The site on the lasso peptide biosynthesis B2 protein from Rhodococcus posed a mixed chemical problem. It combined greasy side chains, which shed water readily, with backbone groups that need new hydrogen-bond partners when buried, and a 65-residue helical minibinder had to accommodate both. All structures and binding effects described here came from calculation rather than experiment.

Target sequence: MTTALGLERSEIAVGFPRMVTVRVAVAVARFLAACKPVQIERTLGILARGAKPASAQHATRIRKEVVAVSSRCAGQYCLQRAIAVVLLSRIEGVWPDWCAGARIDPFMAHSWIEVDGAPVGEVFTNGFYAKMITVTARKEQG

Starting binder: MDKKEKKFMEIFDYALKIADEKGIAFTEEELFNIMEELGFDKKDLEEHLEEFIKFLKRYQKKKEQ

In silico complex, binder last:
């Protein structure tokens, strides 16, 4: 049902250090989302260095955590959501592909994450948006 | 050719920032307003929009054969 099933807040009155970390990442993502896309791409490109590729299962869990703590990220704020997911992923040493793109009929712009070329947690599949920006961790292998 | 493509990418960049706050599709008039702010010639906006759409379609049609 909801992602809150594994984080039953009403059962435990003690703090959840993970929830604090997720909220901090969402706050940082909100500030980054206010920057110009080229600055976002550059910053995320730097952060992605040295990270290992994320698995789809891990990226899905992180995305669910972001949506669970932030009503903005559960709603329309796709850019903040995608940034928060990659920030949290980087803290855990991994990186899914951070993507931004557009479509026509009607014209829409969107940001999301991918693992192995597949969008994570989205209702659309590969090809729905024209992918214009991708930030991946694979730049310096070797 | 870098010049025209850079301007098309600026349209996308502008739209991406607005989409995060508005969360809805853009109308043709909204796109014209963005183009005017980015310095596109007012008398040629419809032609430039068609070129922008063709630019985007190149990215979308890669999987459709």
């Amino acid at each position: 049902m909801t992602t809150a099933l594994g984080l039953e807040r009403s059962e435990i009155a003690v703090g959840f250090p993970r929830m604090v970390t997720v909220r901090v990442a969402v706050a940082v993502a909100r500030f980054l989302a206010a920057c110009k896309p080229v600055q976002i791409e550059r910053t995320l490109g730097i952060l992605a260095r040295g990270a290992k590729p994320a698995s789809a299962q891990h990226a899905t869990r992180i995305r669910k955590e972001v949506v669970a703590v932030s009503s903005r990220c559960a709603g329309q704020y796709c850019l903040q959501r995608a940034i928060a997911v990659v920030l949290l992923s980087r803290i855990e040493g991994v990186w899914p592909d951070w993507c931004a793109g557009a479509r026509i009929d009607p014209f829409m712009a969107h940001s999301w994450i991918e693992v192995d070329g597949a969008p994570v947690g989205e209702v659309f599949t590969n090809g729905f948006y024209a992918k214009m920006i991708t930030v991946t961790a694979r730049k310096e292998q070797g | 050719m870098d010049k025209k493509e850079k301007k098309f990418m600026e349209i996308f960049d502008y739209a991406l920032k607005i989409a995060d706050e508005k969360g809805i599709a853009f109308t043709e008039e909204e796109l014209f307003n963005i183009m005017e702010e980015l310095g596109f010639d007012k008398k040629d906006l419809e032609e430039h929009l068609e070129e922008f759409i063709k630019f985007l379609k190149r990215y979308q049609k890669k999987k459709e054969q």

Each mutant was built on the reference, the best design so far, and its replacements were kept only if predicted binding improved.

The binder bearing F26V+F55V was predicted to stick to the target less well than the reference. Binder Phe26, in a loop, had packed against target Phe107 and shared a backbone hydrogen bond with it, while Phe55 in helix 3 had met target Met132. No reliable pose emerged, but valine may have been too short at either site.

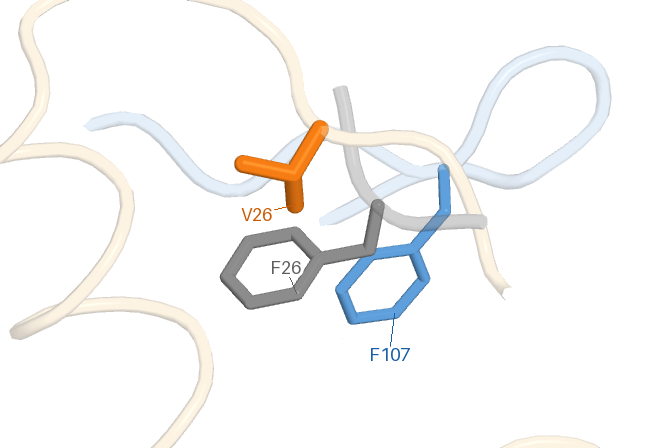
F26V beside target Phe107, with the old side chain gray, the new one orange and target residues blue, as in all close-ups. Each close-up shows one of several predicted models, with close polar atoms joined by dashes; the discussion ignores those that don't recur across predictions.

When M9A+K17L+F52Q was introduced, the computed verdict was severe impairment, with no dependable pose. Binder Met9 had touched target Met132, Lys17 had hydrogen-bonded to the backbone of target Ala34, and Phe52 had rested on target Phe107. Lost nonpolar surface and a lost hydrogen-bond donor were both plausible causes.

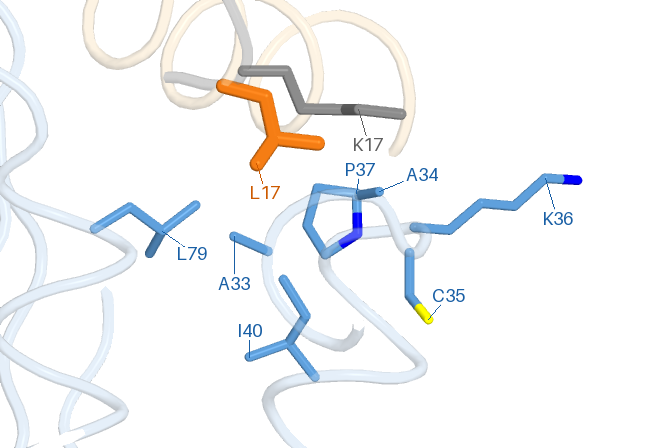
K17L near target Ala34 and Pro37.

Under A15L+Q60M, modelled binding was essentially unaffected. Binder Ala15 in helix 1 had contacted target Phe107, whereas leucine only grazed target Ala109. Binder Leu49 and Ile53 gained contact with that phenylalanine, perhaps compensating, and Met60 lay on target Ala130 as glutamine had.

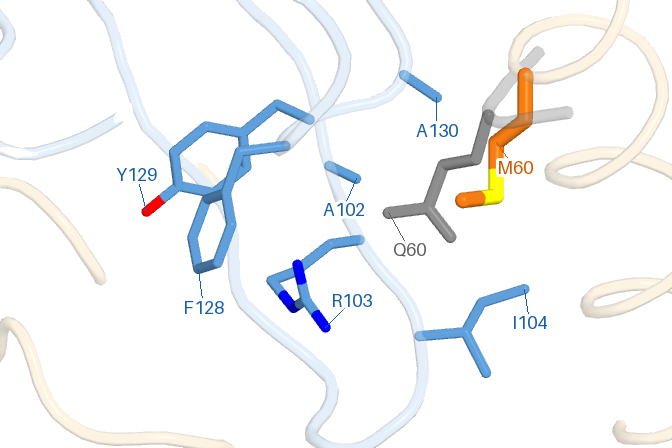
Q60M near target Ala130.

The predicted effect of L31Y+K57H was weaker binding. Binder Leu31 in helix 2 had packed on target Phe107, and Lys57 on target Ile104. Tyrosine may have crowded the former contact, although the mutant's placement was too uncertain to tell.

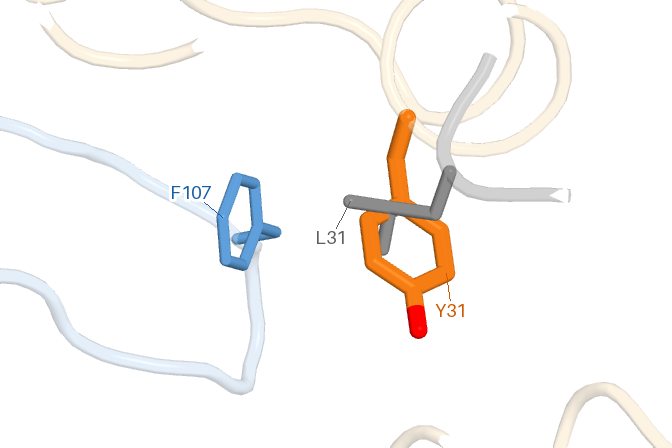
L31Y beside target Phe107.

The F12S+L16I+K22R mutant was compared with the reference, and its predicted binding was judged worse, with no trustworthy pose. Binder Phe12 had covered target Ala100, Gly101, Ala102, Met132 and Ile133, a nonpolar patch that serine could hardly fill. Binder Leu16 had met target Ala109 and His110, whereas Lys22 had only brushed target Gln76.

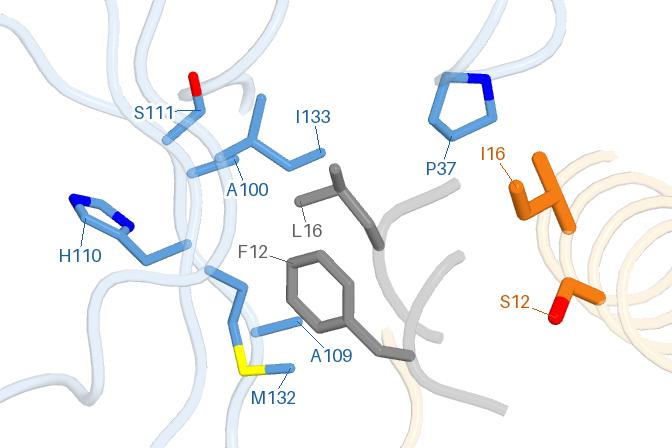
L16I and F12S overlaid on the reference pose, near target Ala109, His110 and Met132.

After A15F+F55M, predicted affinity was reduced and the pose was unresolved. Binder Ala15 had faced target Phe107, where a rigid ring may have fitted less easily than leucine. Flexible methionine at binder position 55 may also have supported target Met132 less well than phenylalanine.

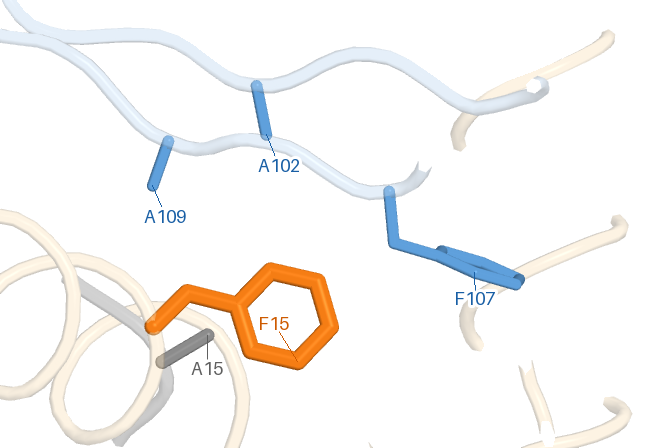
A15F among target Ala102, Phe107 and Ala109.

The binder bearing F12Y+Y59S was expected to hold the target more weakly, and could not be placed reliably. Tyrosine added a hydroxyl where binder Phe12 had met a largely nonpolar surface, and serine removed the Tyr59 ring from target Met132. Either could have been costly.

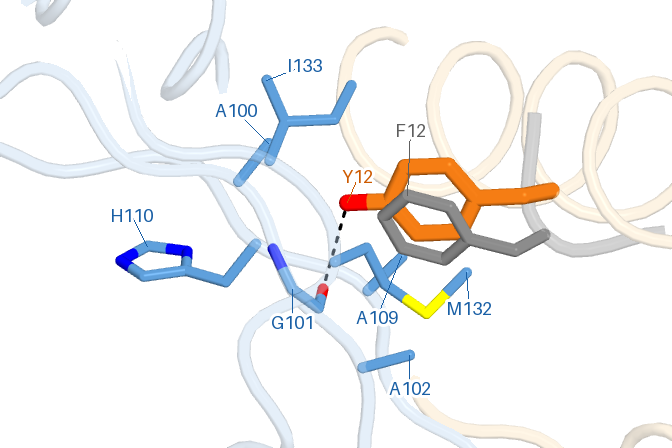
F12Y near target Ala100, Gly101, Ala102 and Met132.

With F12R+A15V introduced, the modelled verdict was impairment. No firm pose was available, but arginine presumably brought charge into the greasy site of binder Phe12. Valine, which suits helices less than alanine, also altered the position facing target Phe107.

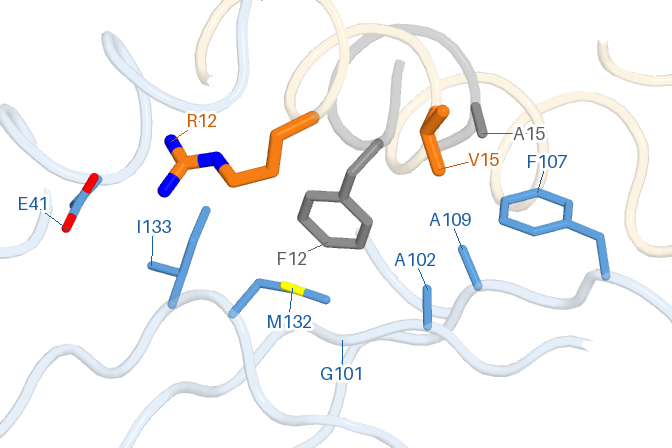
F12R and A15V near target Glu41, Phe107 and Met132.

Under E21P+F52S, computed binding was far worse and the pose uncertain. The backbone of binder Glu21 had hydrogen-bonded to target Gln76, and proline could have distorted this end of helix 1. Binder Phe52 again gave way to a polar residue beside target Phe107.

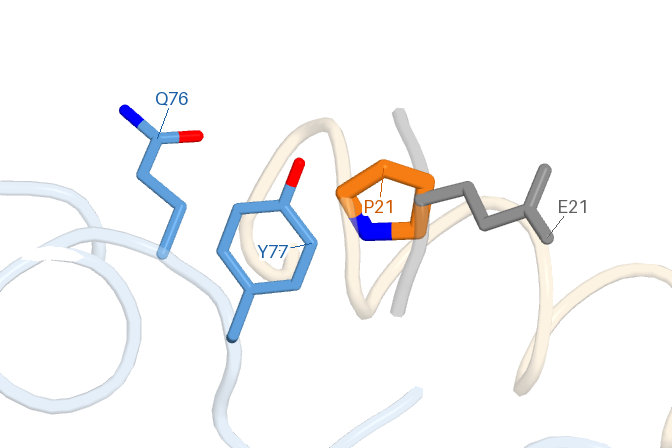
E21P near target Gln76 and Tyr77.

The expected effect of F12N+Q60L was much weaker binding, without a credible pose. Binder Gln60 had touched target Ala130 but had already tolerated methionine. Suspicion therefore fell mainly on the small, polar asparagine in the nonpolar site of binder Phe12.

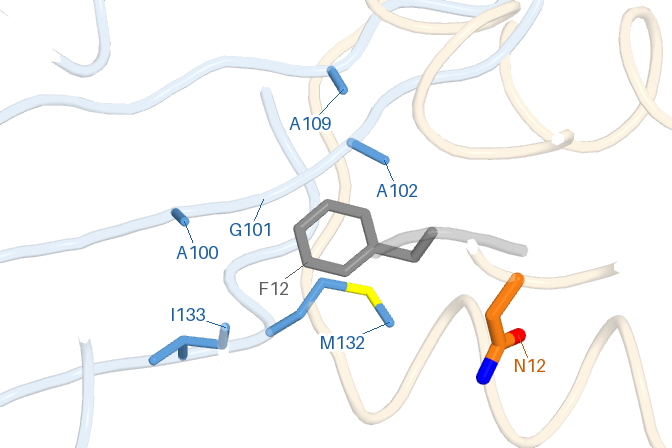
F12N overlaid on the reference pose, near target Ala100, Ala102 and Met132.

The D20S+K63N mutant was judged better in predicted binding and became the reference. Binder Asp20 had packed on target Tyr77 and Leu79 and hydrogen-bonded to the backbone of Cys78 and Leu79. Serine kept only the packing on Leu79, while binder Glu21 took up target Tyr77. Binder Asn63 reached target Ala130 and Lys131, where lysine had made no lasting contact. The gain may have reflected this added contact, less buried charge, or both.

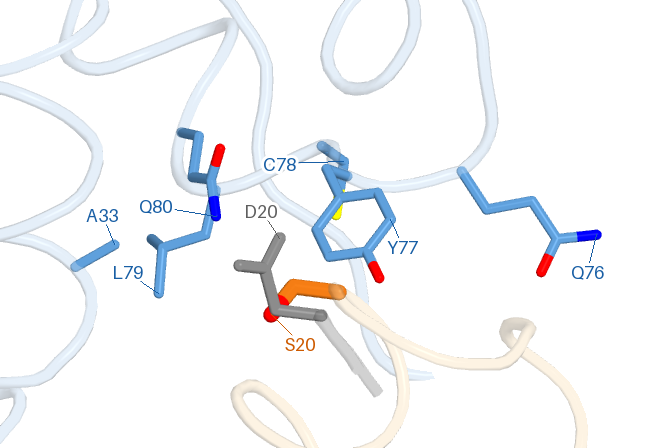
D20S near target Tyr77, Cys78 and Leu79.

After F52N+Y59R, predicted affinity was sharply reduced and no pose was convincing. Binder Phe52 had packed on target Phe107, and Tyr59 on target Met132. Polar or charged groups probably suited these greasy partners poorly.

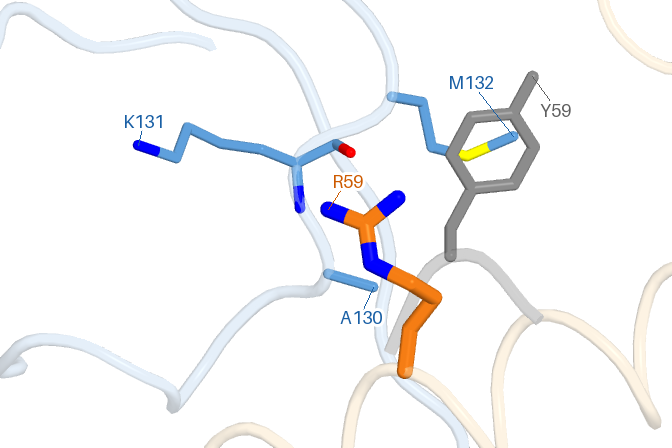
Y59R overlaid on the reference pose, near target Lys131 and Met132.

The binder bearing F26L+L31V was predicted to stick far better and became the reference. Binder Leu26 preserved both the packing and the backbone hydrogen bond with target Phe107, which Val31 only skimmed. Binder Leu16 gained target Leu79, Ala19 gained target Met108, and Ser20 formed a backbone hydrogen bond with target Tyr77, although binder Ile24 lost its hold on target Met108 and Ala109. The smaller pair may have let helix 1 settle differently.

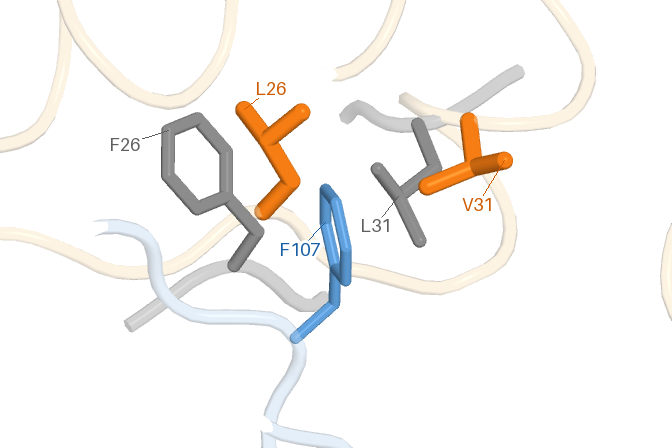
F26L and L31V around target Phe107.

When Y14E+A25P+K54D was introduced, the computed verdict was severe impairment, with no reliable pose. Binder Ala25 had lain against target Pro106 and Met108, but neither Tyr14 nor Lys54 had made a persistent contact. The contacts did not explain so large a loss.

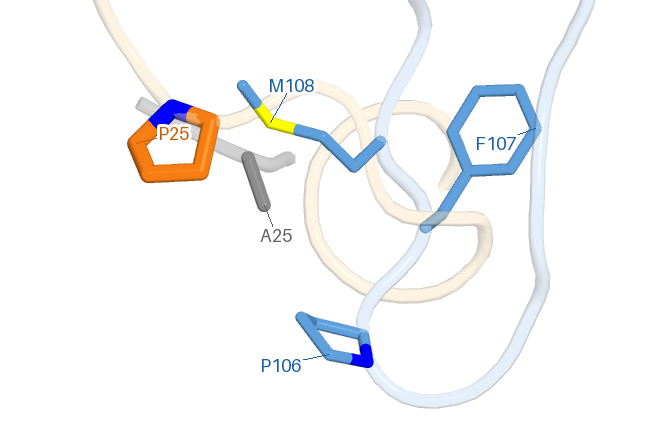
A25P overlaid on the reference pose, near target Pro106, Phe107 and Met108.

Under D13M+I53Y+Y59V, modelled binding was better, and this mutant became the reference. Binder Met13 kept aspartate's contact with target Pro37 and added Ile133, plausibly a better match for these nonpolar neighbors. Binder Tyr53 stayed on target Ile104, and Val59 on target Met132. Binder Met9, Tyr14 and Leu16 gained target Ile133, Pro37 and Ser111, respectively, while the contacts with target Met108 and the backbone bond to Tyr77 lapsed. No replacement could be credited alone.

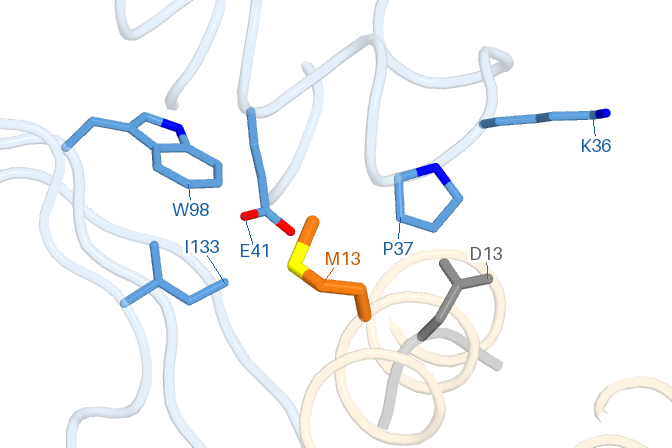
D13M near target Pro37 and Ile133.

The computed effect of L16Y+L26I was much weaker binding. Binder Tyr16 hydrogen-bonded to target Ser111 and reached Ala100, but gave up His110. Binder Ile26 still touched target Phe107 yet lost the backbone hydrogen bond, and binder Met9, Phe12 and Tyr14 each shed a contact. Tyrosine may have displaced helix 1, or branching near the backbone, shared by isoleucine and valine, may have disturbed the loop.

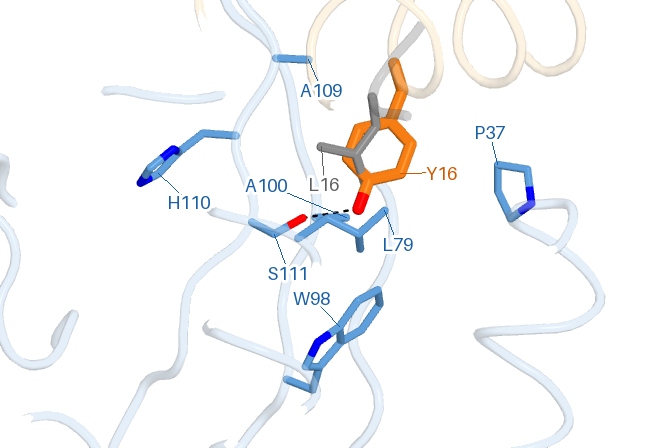
L16Y near target Leu79, Ala100, His110 and Ser111.

The E10V+Q60R mutant was judged equivalent to the reference in predicted binding. Neither residue at binder position 10 engaged the target steadily. Binder Gln60 had by then been hydrogen-bonded to the backbone of target Gly127 and Ala130. Arginine bonded to Gly127 and Phe128 instead, but approached the like charge of target Arg103, possibly cancelling any benefit.

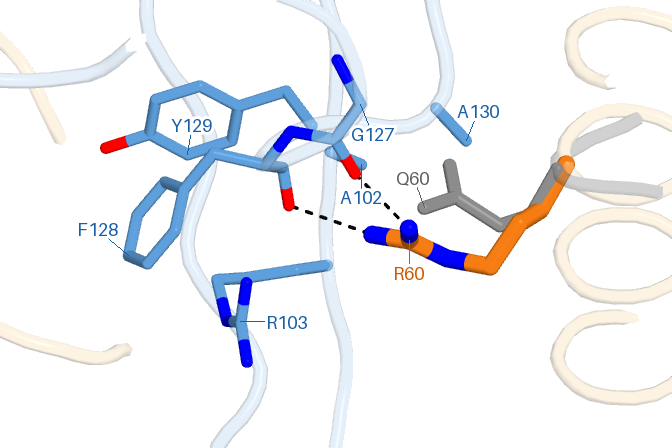
Q60R near target Arg103, Gly127, Phe128 and Ala130.

After Y14E+A25P, predicted affinity was about unchanged. Binder Glu14 touched target Pro37 as tyrosine had, and Pro25 kept target Pro106 while adding Met108. Binder Lys17 traded a hydrogen bond to the backbone of target Ala33 for packing on Ala34. This implicated K54D in the earlier loss with this pair, although the reference had changed in between.

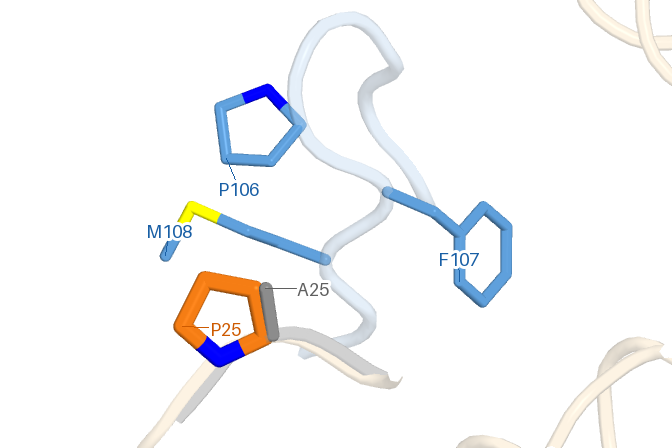
A25P beside target Pro106 and Met108.

The best design overall carried D13M+D20S+F26L+L31V+I53Y+Y59V+K63N. It had a confidently modelled interface and was predicted to bind far better than the starting binder.

Final binder: MDKKEKKFMEIFMYALKIASEKGIALTEEEVFNIMEELGFDKKDLEEHLEEFYKFLKRVQKKNEQ

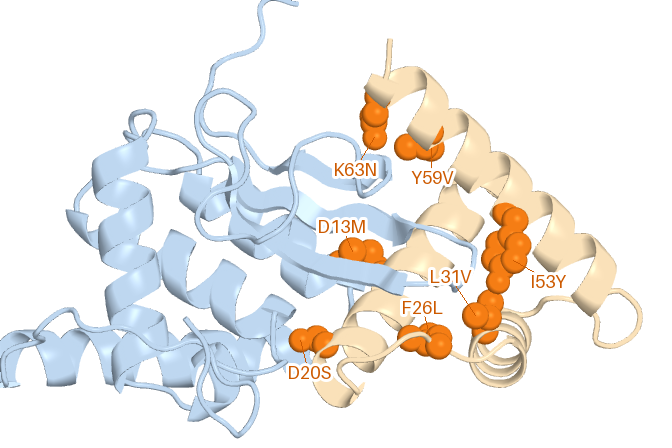
The final complex, with the target pale blue, the binder pale orange and side chains that differ from the start as orange spheres.

Taken together, the predictions favored nonpolar coverage of two target regions. Binder Phe12, supported by Met9, Met13, Phe55 and Val59, covered the patch formed by target Ala100 to Ala102, Met132 and Ile133. Binder Phe52, Leu56, Leu26 and the small Ala15 and Val31 surrounded target Phe107, with the Leu26 backbone hydrogen-bonded to it. Binder Leu16 lay between these regions, against target Leu79 and Ala109 to Ser111. At the rim, the predictions favored polar side chains that could bond to target backbone: Lys17 to Ala33, Ala34 and Cys35, Ser20 to Cys78 and Leu79, and Asn63 to Lys131. Binder positions 10, 14, 25 and 60 appeared more permissive.

The predictions disfavored polar substitutes for binder Phe12 or Phe52, and valine or isoleucine at position 26. Aromatic rings at positions 15, 16 or 31, replacement of Phe55 and aspartate at 54 also accompanied predicted losses. Because every mutant carried more than one replacement, these preferences remained inferences.